# Mutating a helical minibinder against a Bacillaceae sporulation protein

The binder covers a stretch of β-strands and adjoining loops on a sporulation protein from Bacillaceae. Valines, an alanine, a glycine and a proline make up the nonpolar middle of this surface, and charged and polar side chains line its edges.

Target sequence: MWKEFLSSIGFGSAKVETVIAKEVYKPGDTIKGVVKIHGGNTEQTINKITLSLYTSLEETRDDSDFSFIDEECRHVELGNIGTIHPGEQRSIPIQIPLSANHPITKGNLKTFLRTSLGIPQAVNTTSEDEIIIS

Starting binder, 72 residues: SLKQYARMFDIFFDALEQVAAQISEEDLEEVKALRAEMKAKAKTEDDYWNFIQQVARYIDYYRAKRDAKRAQ

The binder meets the target with helices 1 and 3. All structures and effects here are computed: each verdict comes from a modelled interface, with no experiment behind it. Every mutation is in the binder, and each mutant is compared with the parent, meaning the best design so far.

## p.Gln4Asn/p.Ala64Pro

Binder Gln4 hydrogen-bonds to the backbone of target Ile20 and rests on target Ala21, while Ala64 in helix 3 makes no lasting contact. The pair is predicted to be harmful, and the mutant cannot be placed reliably. Asparagine may be too short for the hydrogen bond, or proline may disrupt the helix.

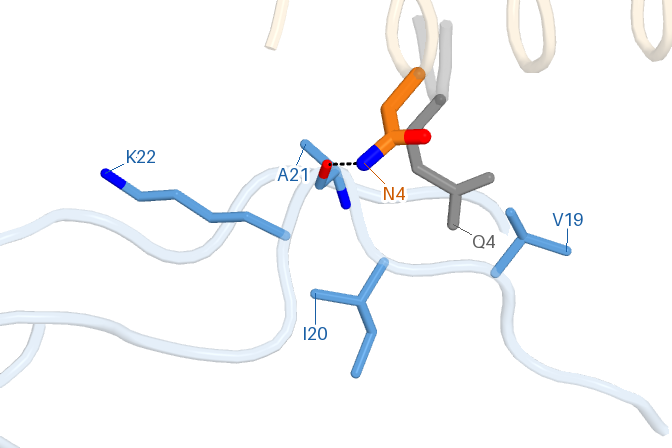
p.Gln4Asn near target Ile20 and Ala21, with the old side chain gray, the new one orange and target residues blue. Only one of the repeated predictions is pictured each time, with dashes for its possible hydrogen bonds; the text goes by what most predictions agree on, which may be fewer bonds.

## p.Gln4Asn/p.Arg7Lys/p.Arg63Thr

Besides Gln4, this changes two binder arginines. Arg7 forms a salt bridge with target Glu17 and lies on target Val19; Arg63 pairs with target Glu88 but also presses against the like-charged target Arg90. The predicted effect is harmful, with no dependable binding mode. Three polar contacts are at stake, so the cause is unclear.

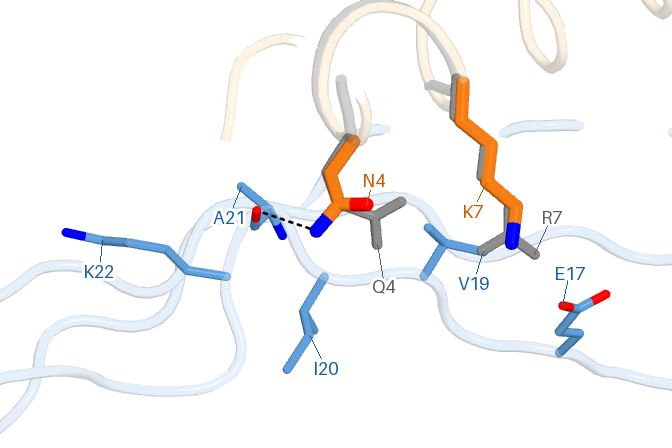
p.Gln4Asn and p.Arg7Lys beside target Glu17, Val19, Ile20 and Ala21.

## p.Ile52Phe/p.Arg63Glu/p.Arg70Gln

In helix 3, Ile52 has no regular target partner, Arg63 sits by target Glu88 and Arg90, and Arg70 grazes target His85. Changing all three is predicted to be harmful and leaves the pose uncertain. Glu63 could suit target Arg90 yet repel target Glu88, and the larger Phe52 might crowd its neighbours.

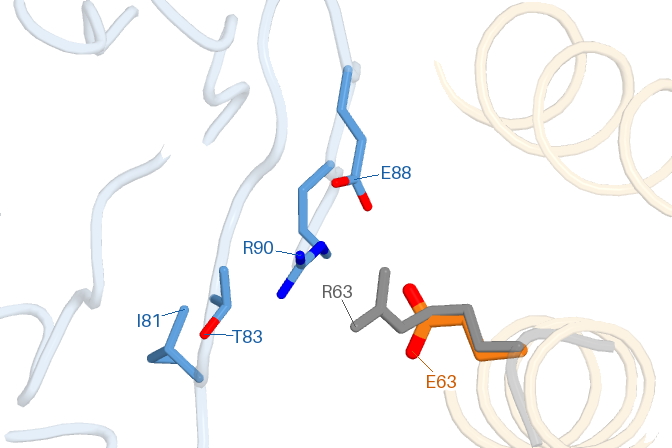
p.Arg63Glu overlaid on the parent's pose, near target Glu88 and Arg90.

## p.Phe12Tyr/p.Arg63Tyr

Binder Phe12 lies against target Val34, Ser91, Ile92 and Pro93, and Arg63 supplies the bridge to target Glu88. Two tyrosines here are predicted to be harmful. No convincing complex emerges, possibly because Tyr12 pushes a hydroxyl into a snug, largely nonpolar site, though Tyr63 may contribute.

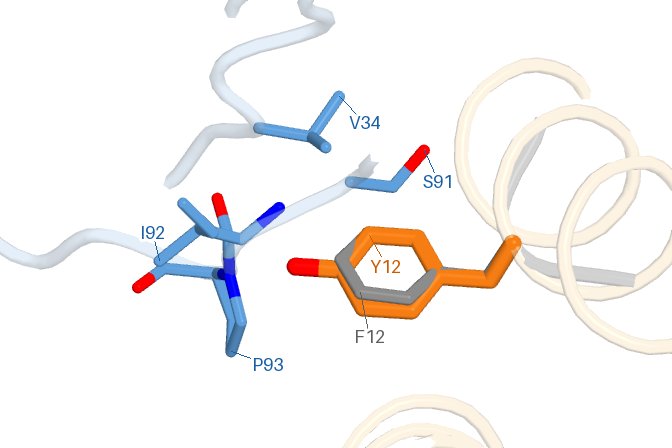
p.Phe12Tyr overlaid on the parent's pose, among target Val34, Ser91, Ile92 and Pro93.

## p.Gln4His/p.Tyr5Phe/p.Arg70Ala

Binder Gln4 and Tyr5 both touch target Ala21, Gln4 also bonds to the target backbone, and Arg70 just reaches target His85. This combination is predicted to be harmful, and its placement is doubtful. Histidine may not reproduce glutamine's hydrogen bond, but the other mutations remain suspects.

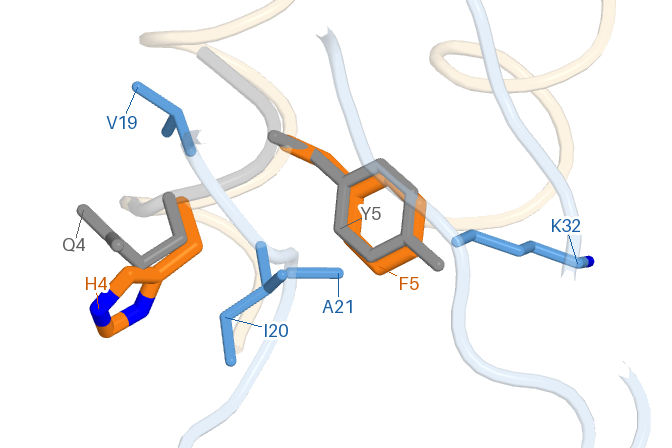
p.Gln4His and p.Tyr5Phe near target Ile20, Ala21 and Lys32.

## p.Arg7Lys/p.Phe12Met/p.Arg63Thr

Binder Arg7 and Arg63 hold the salt bridges to target Glu17 and Glu88, and Phe12 occupies the site between target Val34 and Pro93. The mutant is predicted to be very helpful and becomes the parent.

Lys7 keeps target Val19 but drops the bridge, and Met12 touches target Val34, Ser91 and Pro93. Thr63 leaves the interface, with binder Arg66 taking over target Glu88. Binder Trp49 gains target Pro93, while Ile11 loses target Val34. Flexible methionine may let the helices settle better, and threonine may ease repulsion from target Arg90. Lys7 and Thr63 fared badly alongside Asn4, so keeping Gln4, adding Met12, or both makes the difference.

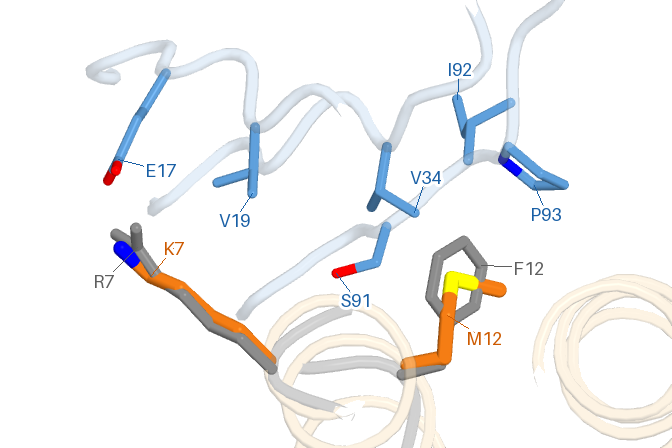
p.Phe12Met and p.Arg7Lys with target Glu17, Val19, Val34, Ser91 and Pro93.

## p.Gln18Lys/p.Trp49Tyr

Binder Gln18 hydrogen-bonds to the backbone of target Gly87 and Gln89 and leans on target Glu88. Trp49 covers target Lys32, Gly33, Pro93 and Gln95. Replacing both is predicted to be very harmful, and no trustworthy pose remains. Lysine cannot both donate and accept hydrogen bonds as an amide does, and tyrosine covers less surface; either could matter.

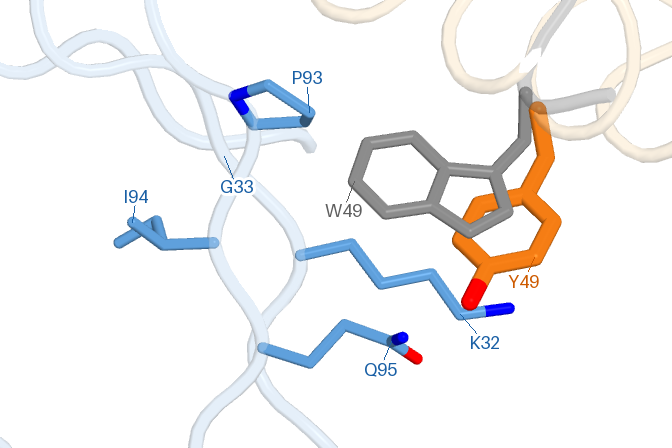
p.Trp49Tyr overlaid on the parent's pose, by target Lys32, Gly33, Pro93 and Gln95.

## p.Met8Ile/p.Met12Asn/p.Gln18His

Binder Met8 spans target Val19, Ala21, Gly33 and Val34, Met12 sits by target Pro93, and Gln18 holds the target's loop backbone. The prediction is strongly harmful, with the binder's position unresolved. Branched isoleucine may fit the shallow patch poorly, though polar Asn12 and the lost Gln18 amide are also plausible causes.

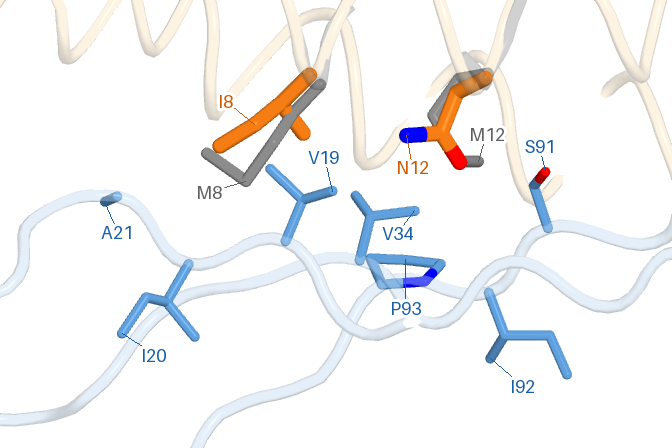
p.Met8Ile and p.Met12Asn overlaid on the parent's pose, facing target Val19, Ala21, Val34 and Pro93.

## p.Tyr5Phe/p.Ala15Lys

Binder Tyr5 rests on target Ala21, and Ala15 only brushes target Gln89 and Ser91. Together the mutations are predicted to be very harmful. Phe5 keeps target Ala21 and adds Lys32, and Lys15 bonds to the backbone of target Gln89. However, binder Gln18 loses both hydrogen bonds and its contact with target Glu88. The long lysine probably displaces it, so added contacts come at a price.

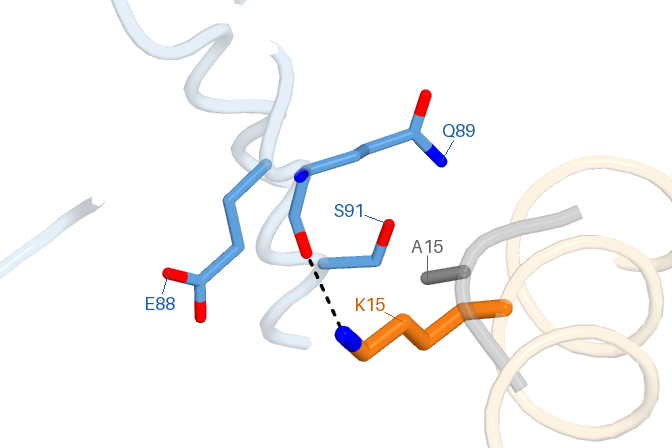
p.Ala15Lys beside target Glu88, Gln89 and Ser91.

## p.Met8Tyr/p.Trp49Gln

Binder Met8 and Trp49 cover adjoining patches that meet at target Gly33. Swapping both is predicted to be severely harmful, and the model finds no clear docking. A rigid ring may not fit where methionine did, and glutamine offers little of tryptophan's flat nonpolar face.

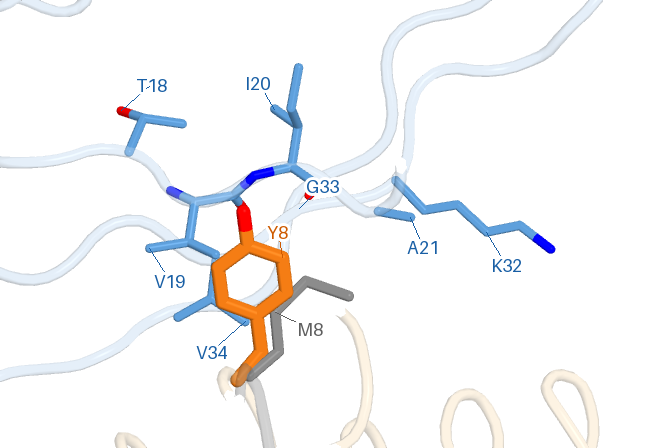
p.Met8Tyr overlaid on the parent's pose, against target Val19, Ala21, Gly33 and Val34.

## p.Asp14Phe/p.Ala15Ile/p.Asp60Arg

Binder Asp14 and Ala15 skim target Gln89, Ala15 also skims target Ser91, and Asp60 has no consistent partner. The trio is predicted to be very harmful. Phe14 and Ile15 now press on target Gln89, Ile15 reaches target Arg90, and Arg60 stays unengaged. Binder Gln18 again loses its hold, which suggests that bulk one helical turn away pushes it off the loop.

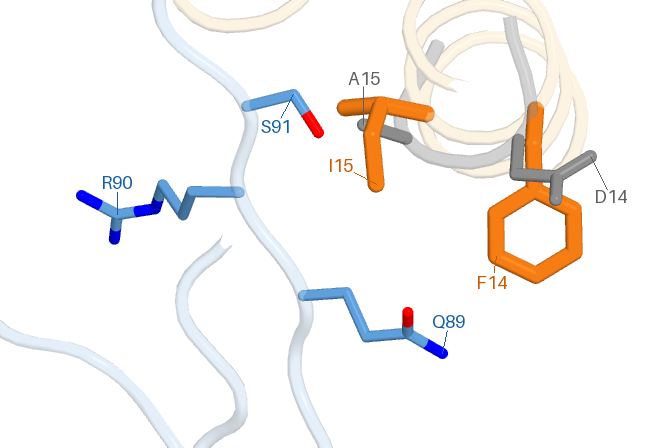
p.Ala15Ile and p.Asp14Phe next to target Gln89, Arg90 and Ser91.

## p.Tyr5Glu/p.Asp60Leu

Binder Tyr5 contacts target Ala21, whereas Asp60 makes no persistent contact. A strongly harmful effect is predicted, without a credible pose. Glutamate is probably a poor cover for alanine's methyl group, although Leu60 could act through the binder's own fold.

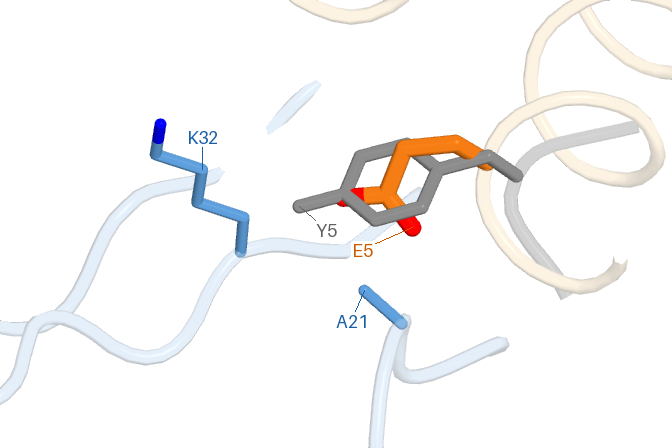
p.Tyr5Glu near target Ala21 and Lys32.

## p.Ile11Thr/p.Gln18Thr

Binder Ile11 lies on target Val19 and Lys36, and Gln18 bonds to target Gly87 and Gln89. The two threonines are predicted to be very harmful. Thr11 trades target Val19 for Val34 and gains a backbone hydrogen bond with target Ser91, while Thr18 hardly reaches the loop. Binder Gln22 and Arg70 pick up target Glu88, and Trp49 loses target Gly33. The new polar contacts apparently cannot replace what the longer side chains provided.

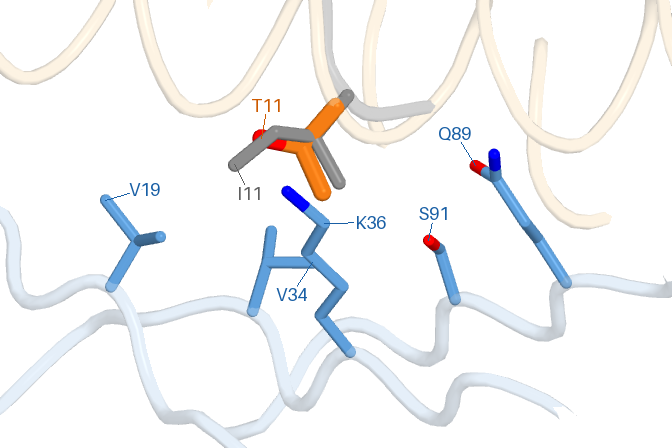
p.Ile11Thr among target Val19, Val34, Lys36 and Ser91.

## p.Tyr5Arg/p.Ile11Glu/p.Arg70Met

Binder Tyr5 touches target Ala21, Ile11 touches target Val19 and Lys36, and Arg70 glances off target His85. This set is predicted to be highly harmful, and no pose can be trusted. Glu11 might pair with target Lys36, but putting charges on two nonpolar contacts likely costs more.

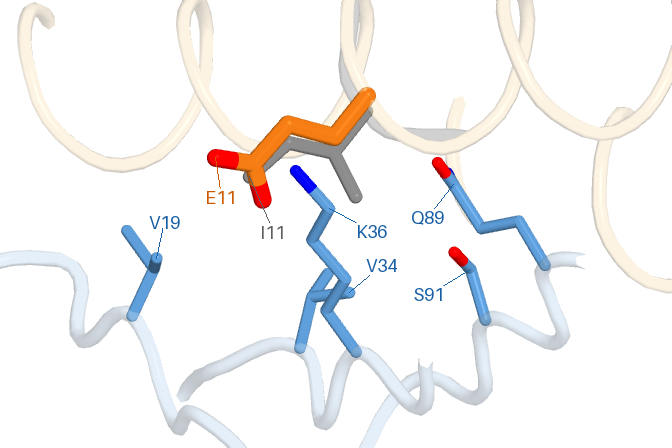
p.Ile11Glu overlaid on the parent's pose, near target Val19, Val34 and Lys36.

## p.Met12Ala/p.Asp14Glu

Binder Met12 contacts target Val34, Ser91 and Pro93, and Asp14 sits at the fringe of target Gln89. The change is predicted to be harmless, roughly a tie, so the parent stays. Ala12 only grazes target Ser91, and Glu14 remains peripheral. Binder Ile11, Ala15 and Gln18 gain contacts with target Val34, Arg90 and Gln89 respectively. Helix 1 may settle closer, compensating for the smaller side chain.

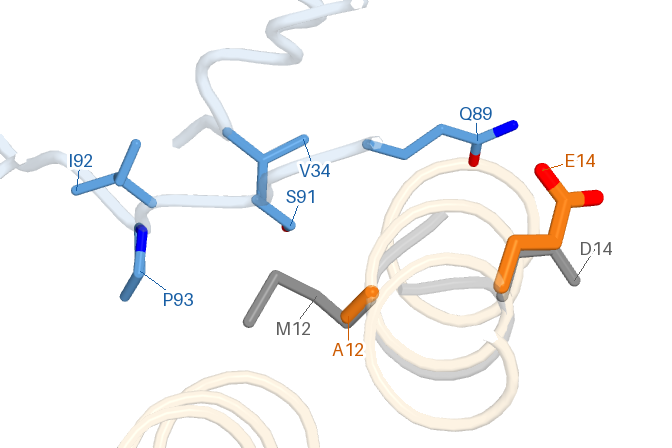
p.Met12Ala and p.Asp14Glu with target Val34, Gln89, Ser91 and Pro93.

## p.Gln22Glu/p.Glu29Gln

Neither Gln22 in helix 1 nor Glu29 in helix 2 regularly touches the target. Exchanging them is predicted to be helpful, and this mutant becomes the parent. Both new residues stay off the interface, while binder Arg70 now lies against target His85. The contacts do not explain how the mutations bring this about.

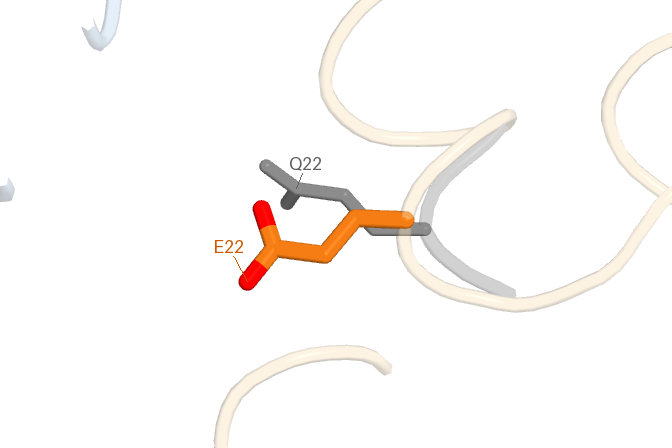
p.Gln22Glu, with no target residue close enough to draw.

## p.Tyr5Asp/p.Thr63Tyr/p.Arg66Ser

Binder Tyr5 covers target Ala21, Thr63 lightly touches target Arg90, and Arg66 bridges to target Glu88 despite the nearby Arg90. The result is predicted to be very harmful, with no well-defined complex. A charge at position 5 again accompanies a loss, but serine also cannot form the salt bridge, and Tyr63 adds bulk.

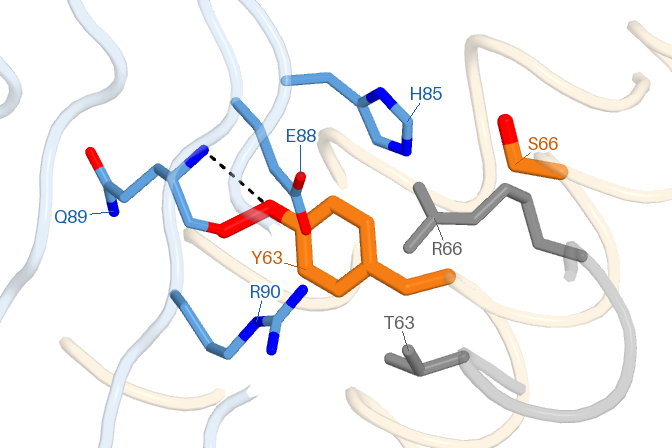
p.Thr63Tyr and p.Arg66Ser near target His85, Glu88 and Arg90.

## p.Gln4Tyr/p.Arg66Met/p.Arg70Gln

Binder Gln4 bonds to the backbone of target Ile20, Arg66 pairs with target Glu88, and Arg70 now hydrogen-bonds to target His85. Losing all three is predicted to be very harmful. None of the replacements keeps a stable contact. Binder Ser1 also loses its backbone bond to target Ala21, Met8 loses target Val19, and Trp49 loses target Gly33. Releasing both ends of the interface seems to loosen its middle.

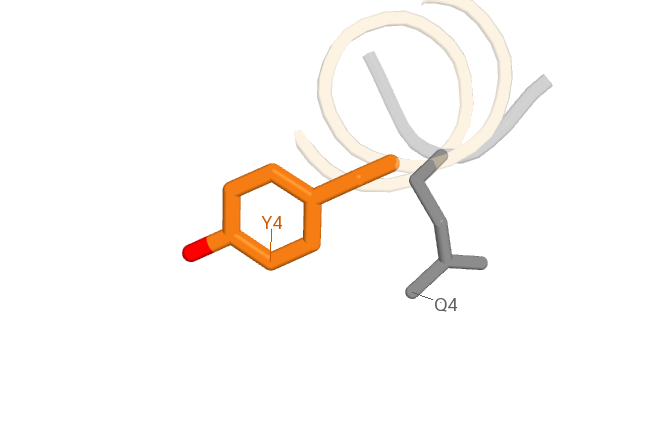
p.Gln4Tyr with the parent overlaid on the mutant's pose, where no target residue is close enough to draw.

## What the predictions favor

The best design carries p.Arg7Lys/p.Phe12Met/p.Gln22Glu/p.Glu29Gln/p.Arg63Thr. Its modelled interface is confident and much improved over the start.

Final binder: SLKQYAKMFDIMFDALEQVAAEISEEDLQEVKALRAEMKAKAKTEDDYWNFIQQVARYIDYYTAKRDAKRAQ

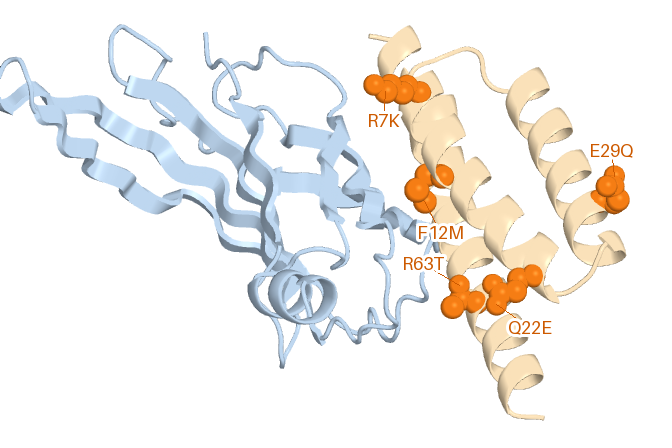
The final complex, with the target pale blue, the binder pale orange and the mutated side chains as orange spheres.

Every mutant combines mutations, so preferences at single positions are inferences. In the middle, the predictions favor nonpolar cover: binder Tyr5 on target Ala21, flexible Met8 and aliphatic Ile11 around target Val19, and broad Trp49 across target Gly33 and Pro93, with Ile52 and Ala56 also on that proline. Position 12 need not be large, since methionine and alanine both appear in designs that fare well.

At the edges, they favor glutamines at binder positions 4 and 18 for hydrogen bonds to the target backbone, Arg66 for target Glu88 and Arg70 for target His85. Small Thr63 is compatible with target Arg90, and the salt bridge to target Glu17 appears dispensable.

They argue against charges at binder positions 5 and 11, against replacing Met8, Trp49 or the two anchoring glutamines, and against bulk at position 15, where extra contacts come with the loss of Gln18's hydrogen bonds.